# Mutating a minibinder against the phenylalanyl-tRNA synthetase alpha subunit

The target is the phenylalanyl-tRNA synthetase alpha subunit.

Target sequence: MKKDIQIPEVEGVEMAVVYEYNDIYKTDDWNVYIINKKAIDLEMLVIVSQGFSETKTTSLLRKKLEKLPANSFAKIELIQPELFKLNNRFQVTFFEGNTLYEKTFIFEANTIKEGALRMIDDLNKRGILAK

Starting binder: DVIQELVEYIKRIIVKMFESPNFPEYLPFLSTKFLKAILEAIKELEDGNEEKYKKVLEELKKVLSDEDLKELENIIERIKRKGITFEEVIKVIQ

Computed backbone of the complex, before any changes:
């Protein structure tokens, strides 16, 4: 029984999808952001995303960030509206100093929509927080 | 410091797994399984359970090259030889 080995709970790291105008392409985009609310840098973030339902899965997408500074955020992925009918899972692994953390974020099927947008203060943008 | 060597080793292997062309096969280990296996190996060696220690290393062989496994064995055995306890390792990395 390996009761002595536990992975720490993650606090102060959040994920959101933001609906925002892209001035370069003249499009309204749904962009996924990761948010570091902690007062310490996160390092070696590896993010794996996949859409899924009871009957299908999308290909895995991979993103690595060398560093996500204290009290900062980063855009990690554009999400296409075709995926909104799926559950969208983002598995994140990172270091805080010597400590390995892992957290899975999910945007449940049919929850990404304009009517659910709220101000996300840490981004100063309208979006939807992942679970 | 041998615990810091362990931390740097773990970081390097996670990057290798993530960047591997065989990445989907490593996804379960990227989460918690890799760290837990390493910690179990340290605990079993501390407890004198050499058979269980070797079984844990056999599981790690599925995702580690021979060279990477030898490096890990060296680190874990040095932790034991220096009298560093499992609890001391946990305090640094958890």
């Amino acid at each position: 029984m390996k009761k002595d080995i536990q992975i720490p709970e993650v606090e102060g790291v959040e994920m959101a999808v933001v609906y925002e105008y892209n001035d370069i392409y003249k499009t309204d985009d749904w962009n996924v952001y990761i948010i570091n609310k902690k007062a310490i840098d996160l390092e070696m973030l590896v993010i794996v995303s996949q859409g899924f339902s009871e009957t299908k899965t999308t290909s895995l997408l991979r993103k690595k960030l060398e560093k996500l500074p204290a009290n900062s955020f980063a855009k990690i992925e554009l999400i296409q509206p075709e995926l909104f009918k799926l559950n969208n899972r983002f598995q994140v692994t990172f270091f805080e100093g010597n400590t390995l953390y892992e957290k899975t974020f999910i945007f449940e099927a049919n929850t990404i929509k304009e009517g659910a947008l709220r101000m996300i203060d840490d981004l100063n943008k309208r979006g939807i927080l992942a679970k | 410091d041998v615990i810091q060597e362990l931390v740097e080793y773990i970081k390097r292997i996670i990057v290798k797994m993530f960047e591997s062309p065989n990445f989907p096969e490593y996804l379960p280990f990227l989460s918690t399984k890799f760290l837990k296996a390493i910690l179990e190996a340290i605990k079993e060696l501390e407890d004198g359970n050499e058979e269980k220690y070797k079984k844990v290393l056999e599981e790690l062989k599925k995702v580690l090259s021979d060279e990477d496994l030898k490096e890990l064995e060296n680190i874990i055995e040095r932790i034991k030889r220096k009298g560093i306890t499992f609890e001391e390792v946990i305090k640094v990395i958890q």

All structures and binding outcomes here are computer predictions, not measurements.

## Round 1: E19D, K36R, I93L

In the starting binder, our first template, E19 pairs with target K64, K36 rests against target I5, and I93 grazes target N98, T99 and L100. The mutations are predicted to be tolerated, with no real gain, so the template stays. D19 keeps the salt bridge, R36 adds target I7, and L93 makes a backbone hydrogen bond to target T99.

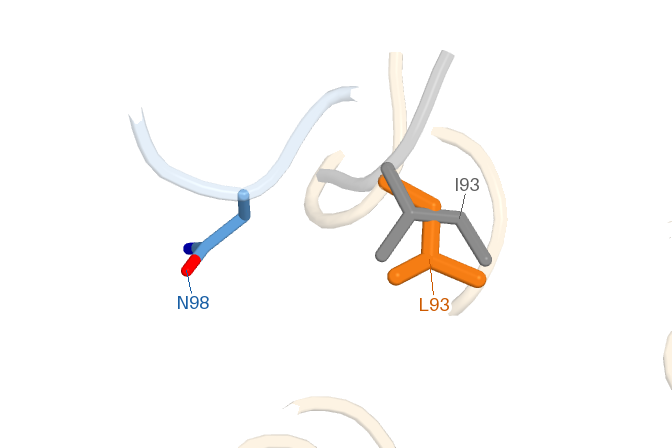
I93L near target N98, with the old side chain gray, the new one orange and target residues blue. The close-ups each come from a single predicted structure, whose polar contacts are dashed; the text counts only contacts that most of the models share.

## Round 2: I10L, I93M

Binder I10 only brushes target F95, and I93 lies loosely along target N98 to L100. This variant is predicted to bind better and becomes the template. L10 settles against F95, M93 bonds through the backbone to target T99, and binder K36 reaches target I7. Round 1 made similar T99 and I7 contacts without benefit, so leucine's fit against the aromatic ring may matter more.

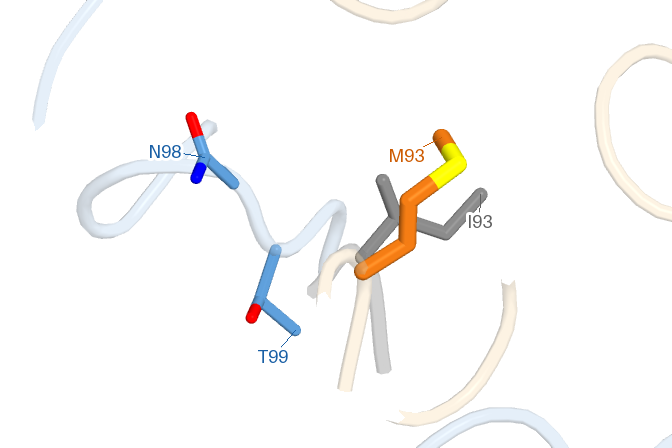
I93M beside target N98 and T99.

## Round 3: V15E, T32V, K43R

Binder V15 skims target M44 and K64, T32 touches target I7 and hydrogen-bonds to target E102, and K43 has no stable partner. The modelled interaction gets stronger, and all three mutations are carried forward. E15 forms a salt bridge with K64, while V32 lies against I7 and E102, keeping the backbone bond. R43 contacts target K2 and I5 and bonds to the target K3 backbone. These gains plausibly outweigh the like charges near E15 (target E66) and R43 (target K2).

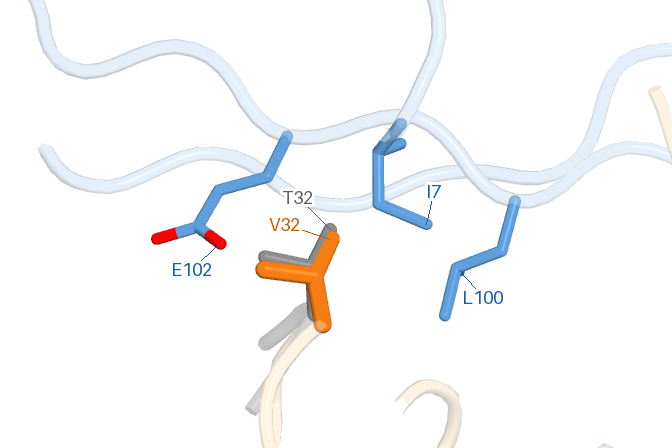
T32V among target I7, L100 and E102.

## Round 4: V32H, R43E, E44A

Binder V32 sits against target I7 and E102, R43 lies along the target's N-terminus, and E44 pairs with target K2. Predicted binding is about unchanged, and the template stays. H32 adds target P8, L100 and Y101, with extra hydrogen bonds, but E43 touches only K2 and A44 loses the salt bridge. Gains and losses may cancel.

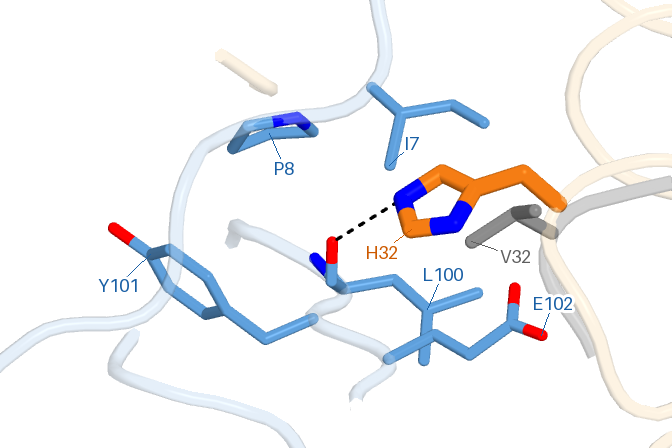
V32H with target I7, P8, L100, Y101 and E102.

## Round 5: L10I, K11V

Binder L10 and K11 both lean on target F95, and K11 also touches target M44 and pairs with target E43. The variant is a far poorer predicted binder and is dropped. I10 scarcely reaches F95, and V11 keeps the nonpolar contacts but loses the salt bridge. Short, β-branched side chains may lack the reach needed here.

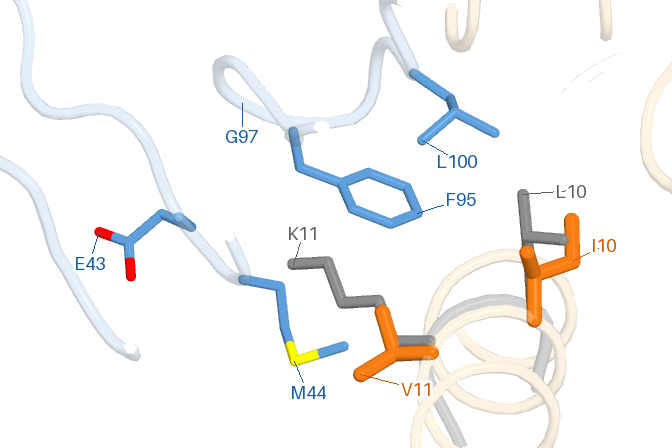
K11V and L10I near target E43, M44, F95, G97 and L100.

## Round 6: L35Y, M93Q

Binder L35 nestles against target I7 and L100, and M93 has its backbone bond to target T99. The pair is predicted to bind worse and is set aside. Y35 adds a T99 contact, but Q93 loses the bond. The links from binder Q4 to target N98 and binder E19 to target K64 also disappear, suggesting a wider disturbance.

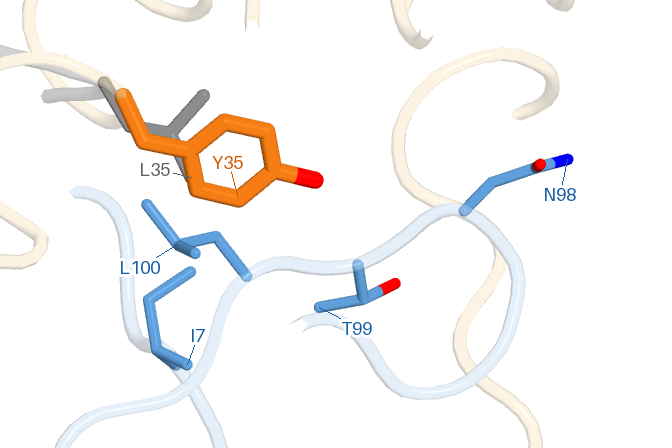
L35Y beside target I7, N98, T99 and L100.

## Round 7: F18Y, L35A, E40Y

Binder F18 covers target V46 and R62 to K64, L35 meets target I7 and L100, and E40 grazes target I5. The modelled interaction gets weaker, so the template stays. Y18 and Y40 gain hydrogen bonds to the target's K64 backbone and D4, respectively, but A35 retains almost no contact. The new polar bonds may not repay the lost hydrophobic packing.

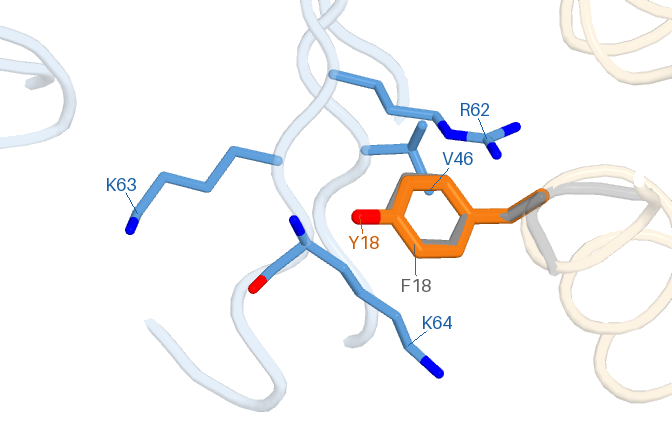
F18Y against target V46, R62, K63 and K64.

## Round 8: F18E, K36Y, Q94A

Besides F18 on its patch, this round alters binder K36, on target I5 and I7, and Q94, which touches target P8 and bonds to the target Q6 backbone. The set is predicted to be severely damaging and is discarded. Y36 keeps lysine's partners, but E18 loses packing against target R62 and K63, and A94 loses the bond. Burying a carboxylate beside target V46 is probably costly, even with positive charges nearby.

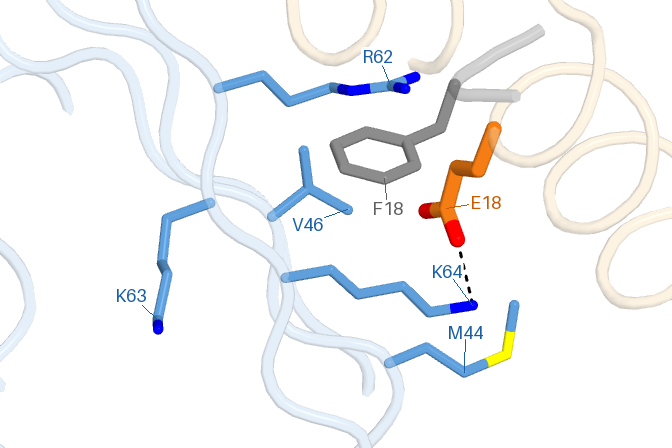
F18E with target M44, V46, R62, K63 and K64.

## Round 9: L35F, L39R, R43H

Along the binder's third helix, L35 contacts target I7 and L100, L39 target I5, and R43 target K2, K3 and I5. The variant is predicted to bind far worse and is not kept. The binder shifts: F35 trades I7 for target T93, R39 moves to I7, and H43 disengages. Bulk and charge in place of the leucines may unseat this helix.

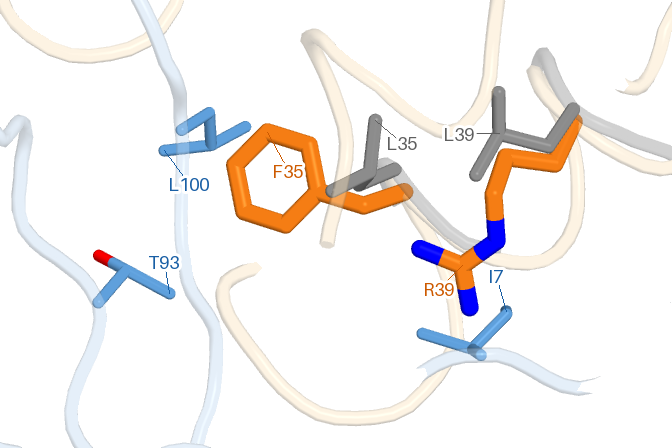
L35F and L39R near target I7, T93 and L100, with the old binder superimposed on the new pose.

## Round 10: F23W, L39W

Binder F23 rests on target V48 and R62, and L39 on target I5. The modelled interaction becomes much weaker, and the template stands. Yet W23 adds target L60 and L61, and W39 adds target I7, although binder L35 loses I7. The contacts do not explain so large a decline.

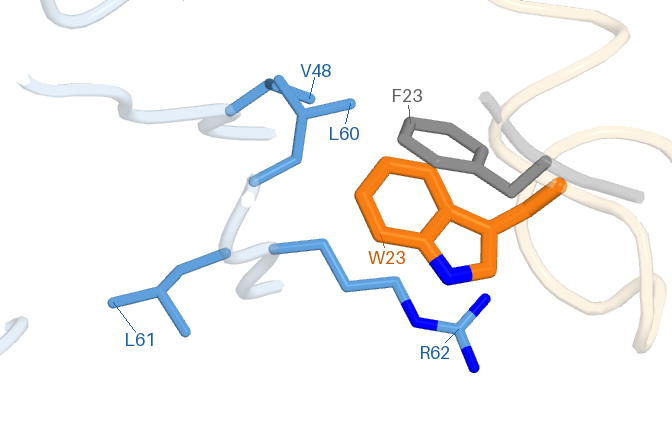
F23W against target V48, L60, L61 and R62.

## Round 11: L27Q, L30F, S31G

Binder L27 touches target V48 and L60, L30 hardly reaches target V46 and V48, and S31 hydrogen-bonds to target E102. Together the mutations are predicted to be advantageous, giving a new template. Q27 keeps L60, G31 gives up the bond, and F30 lies against V46. Binder F18 now extends to target I47 and V48, and binder K11 bonds to the target G97 backbone. Fuller aromatic coverage of this hydrophobic strand is a plausible cause.

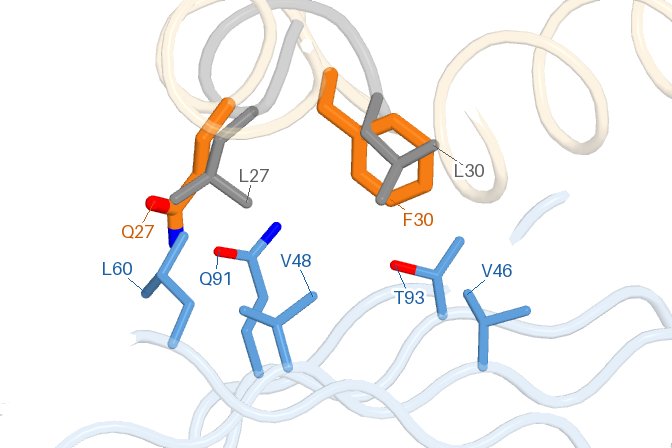
L27Q and L30F near target V46, V48, L60, Q91 and T93.

## Round 12: F18W, F30V, E44G

Binder F18 and F30 share target V46, and E44 pairs with target K2. This is a poorer predicted binder and is dropped. W18 misses target I47 and V48, while V30 and G44 have no lasting contacts. Losing the E44 salt bridge was tolerated amid other changes in round 4, which casts more suspicion on the disrupted aromatic pair.

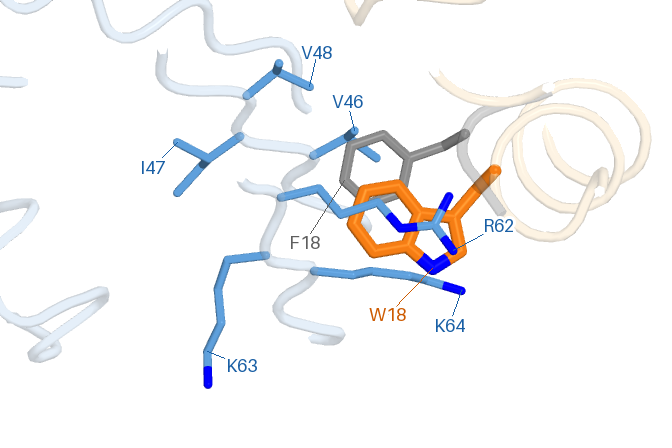
F18W with target V46 to V48 and R62 to K64.

## Round 13: I14F, F23H

Binder I14 touches target F95 and L100, while F23 spans target V48, L60 and R62. Predicted binding is far worse, so the template stays. F14 keeps the same partners, but H23 detaches, and binder F18 loses target I47, V48 and its backbone bond to R62. Histidine may be too polar here, or F14 may crowd its neighbours.

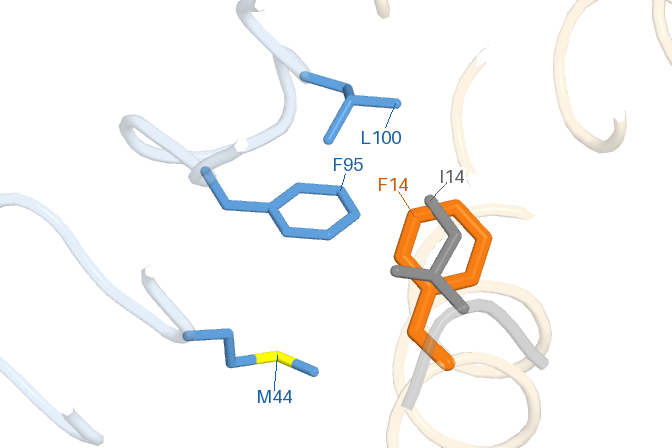
I14F beside target M44, F95 and L100.

## Round 14: L10F, K11L, F18Y

On the binder's first helix, L10 and K11 meet target F95, K11 also holds target M44 and G97, and F18 bridges two target strands. The combination is predicted to be highly damaging and is discarded. The model cannot place this binder reliably, so no new contacts can be interpreted and no single mutation blamed.

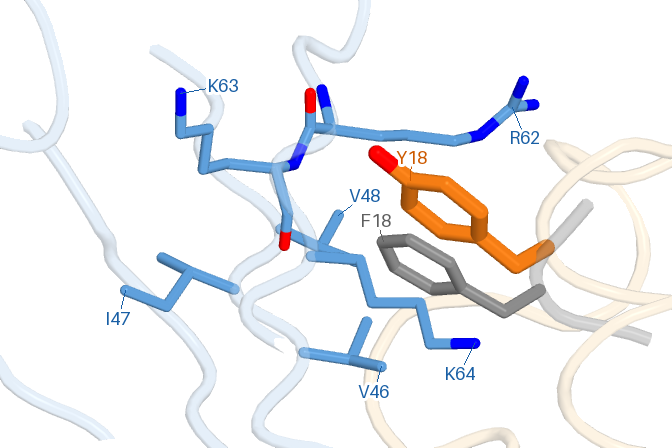
F18Y with target V46 to V48 and R62 to K64.

## Round 15: F23Y, F86V, Q94G

Binder F23 lies on target V48, L60 and R62, F86 on target I5, and Q94 against target Q6 and P8. The variant is predicted to bind worse and is not kept. Y23 preserves its contacts, but V86 no longer reaches I5 and G94 loses the bond to Q6. A looser hold on the target's N-terminal segment is a likely reason.

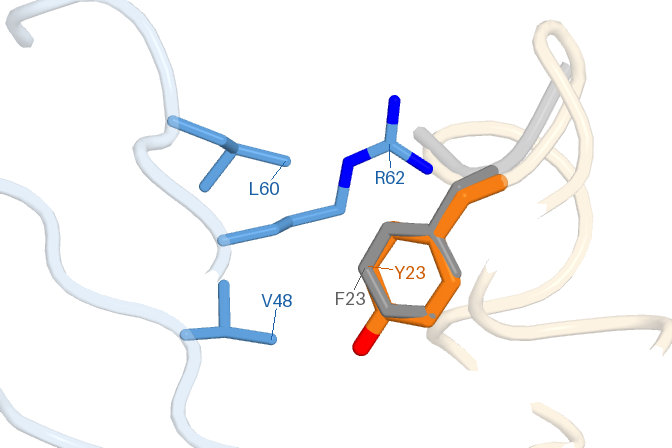
F23Y against target V48, L60 and R62.

## Round 16: E15L, F18L, M93F

Binder E15 pairs with target K64, F18 spans target V46 to V48 and R62 to K64, and M93 bonds to target T99. The modelled interaction gets far weaker, and the template stays. L15 exchanges the salt bridge for contact with target M44, L18 retains only V46 and R62, and F93 loses its bond. Leucine seems too small to replace the ring at position 18, though the other losses may contribute.

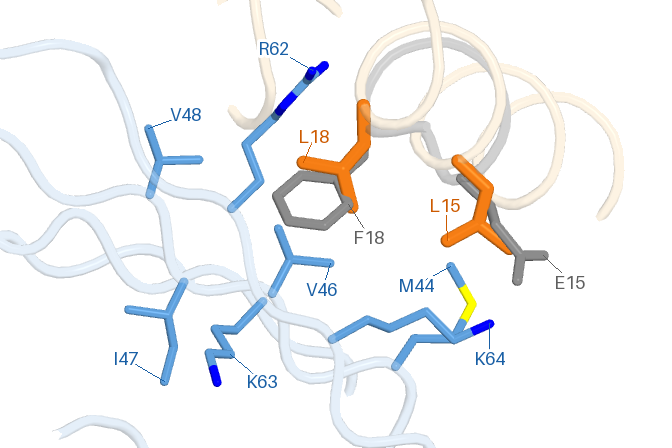
F18L and E15L near target M44, V46 to V48 and R62 to K64.

## What this target wants from a binder

The best design is the round 11 template, carrying I10L, V15E, L27Q, L30F, S31G, T32V, K43R and I93M. It is predicted to bind far better than the starting binder, with a confidently modelled interface.

Final binder: DVIQELVEYLKRIIEKMFESPNFPEYQPFFGVKFLKAILEAIRELEDGNEEKYKKVLEELKKVLSDEDLKELENIIERIKRKGITFEEVIKVMQ

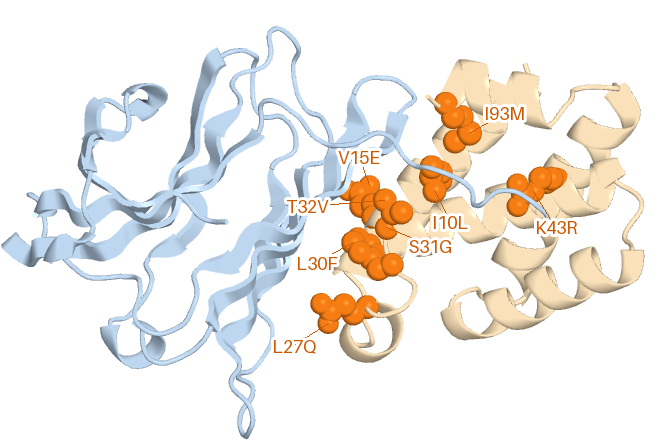
The final complex, with the target pale blue, the binder pale orange and side chains that differ from the start as orange spheres.

Because mutations came in groups, preferences at single positions remain inferences. The predictions favor phenylalanines at binder positions 18, 23 and 30, covering target V46 to V48, L60 and R62 to K64. Every variant replacing F18 is a poorer predicted binder, whether the substitute is larger, smaller or more polar.

Around target F95 and L100, they favor binder L10, I14 and a long lysine at 11. Binder L35, L39 and F86 supply hydrophobic cover for target I5 and I7. At the edges, the favored designs offer acids at 15 and 19 to target K64, R43 and Q94 to the backbone of the target's N-terminal segment, and M93 alongside target T99. Binder positions 32 and 36 appear more permissive.

The predictions argue against putting charge on the hydrophobic patches, shortening side chains that reach them, or swapping the contacting leucines at 10, 35 and 39 for aromatics. Extra contacts alone do not ensure better predicted binding.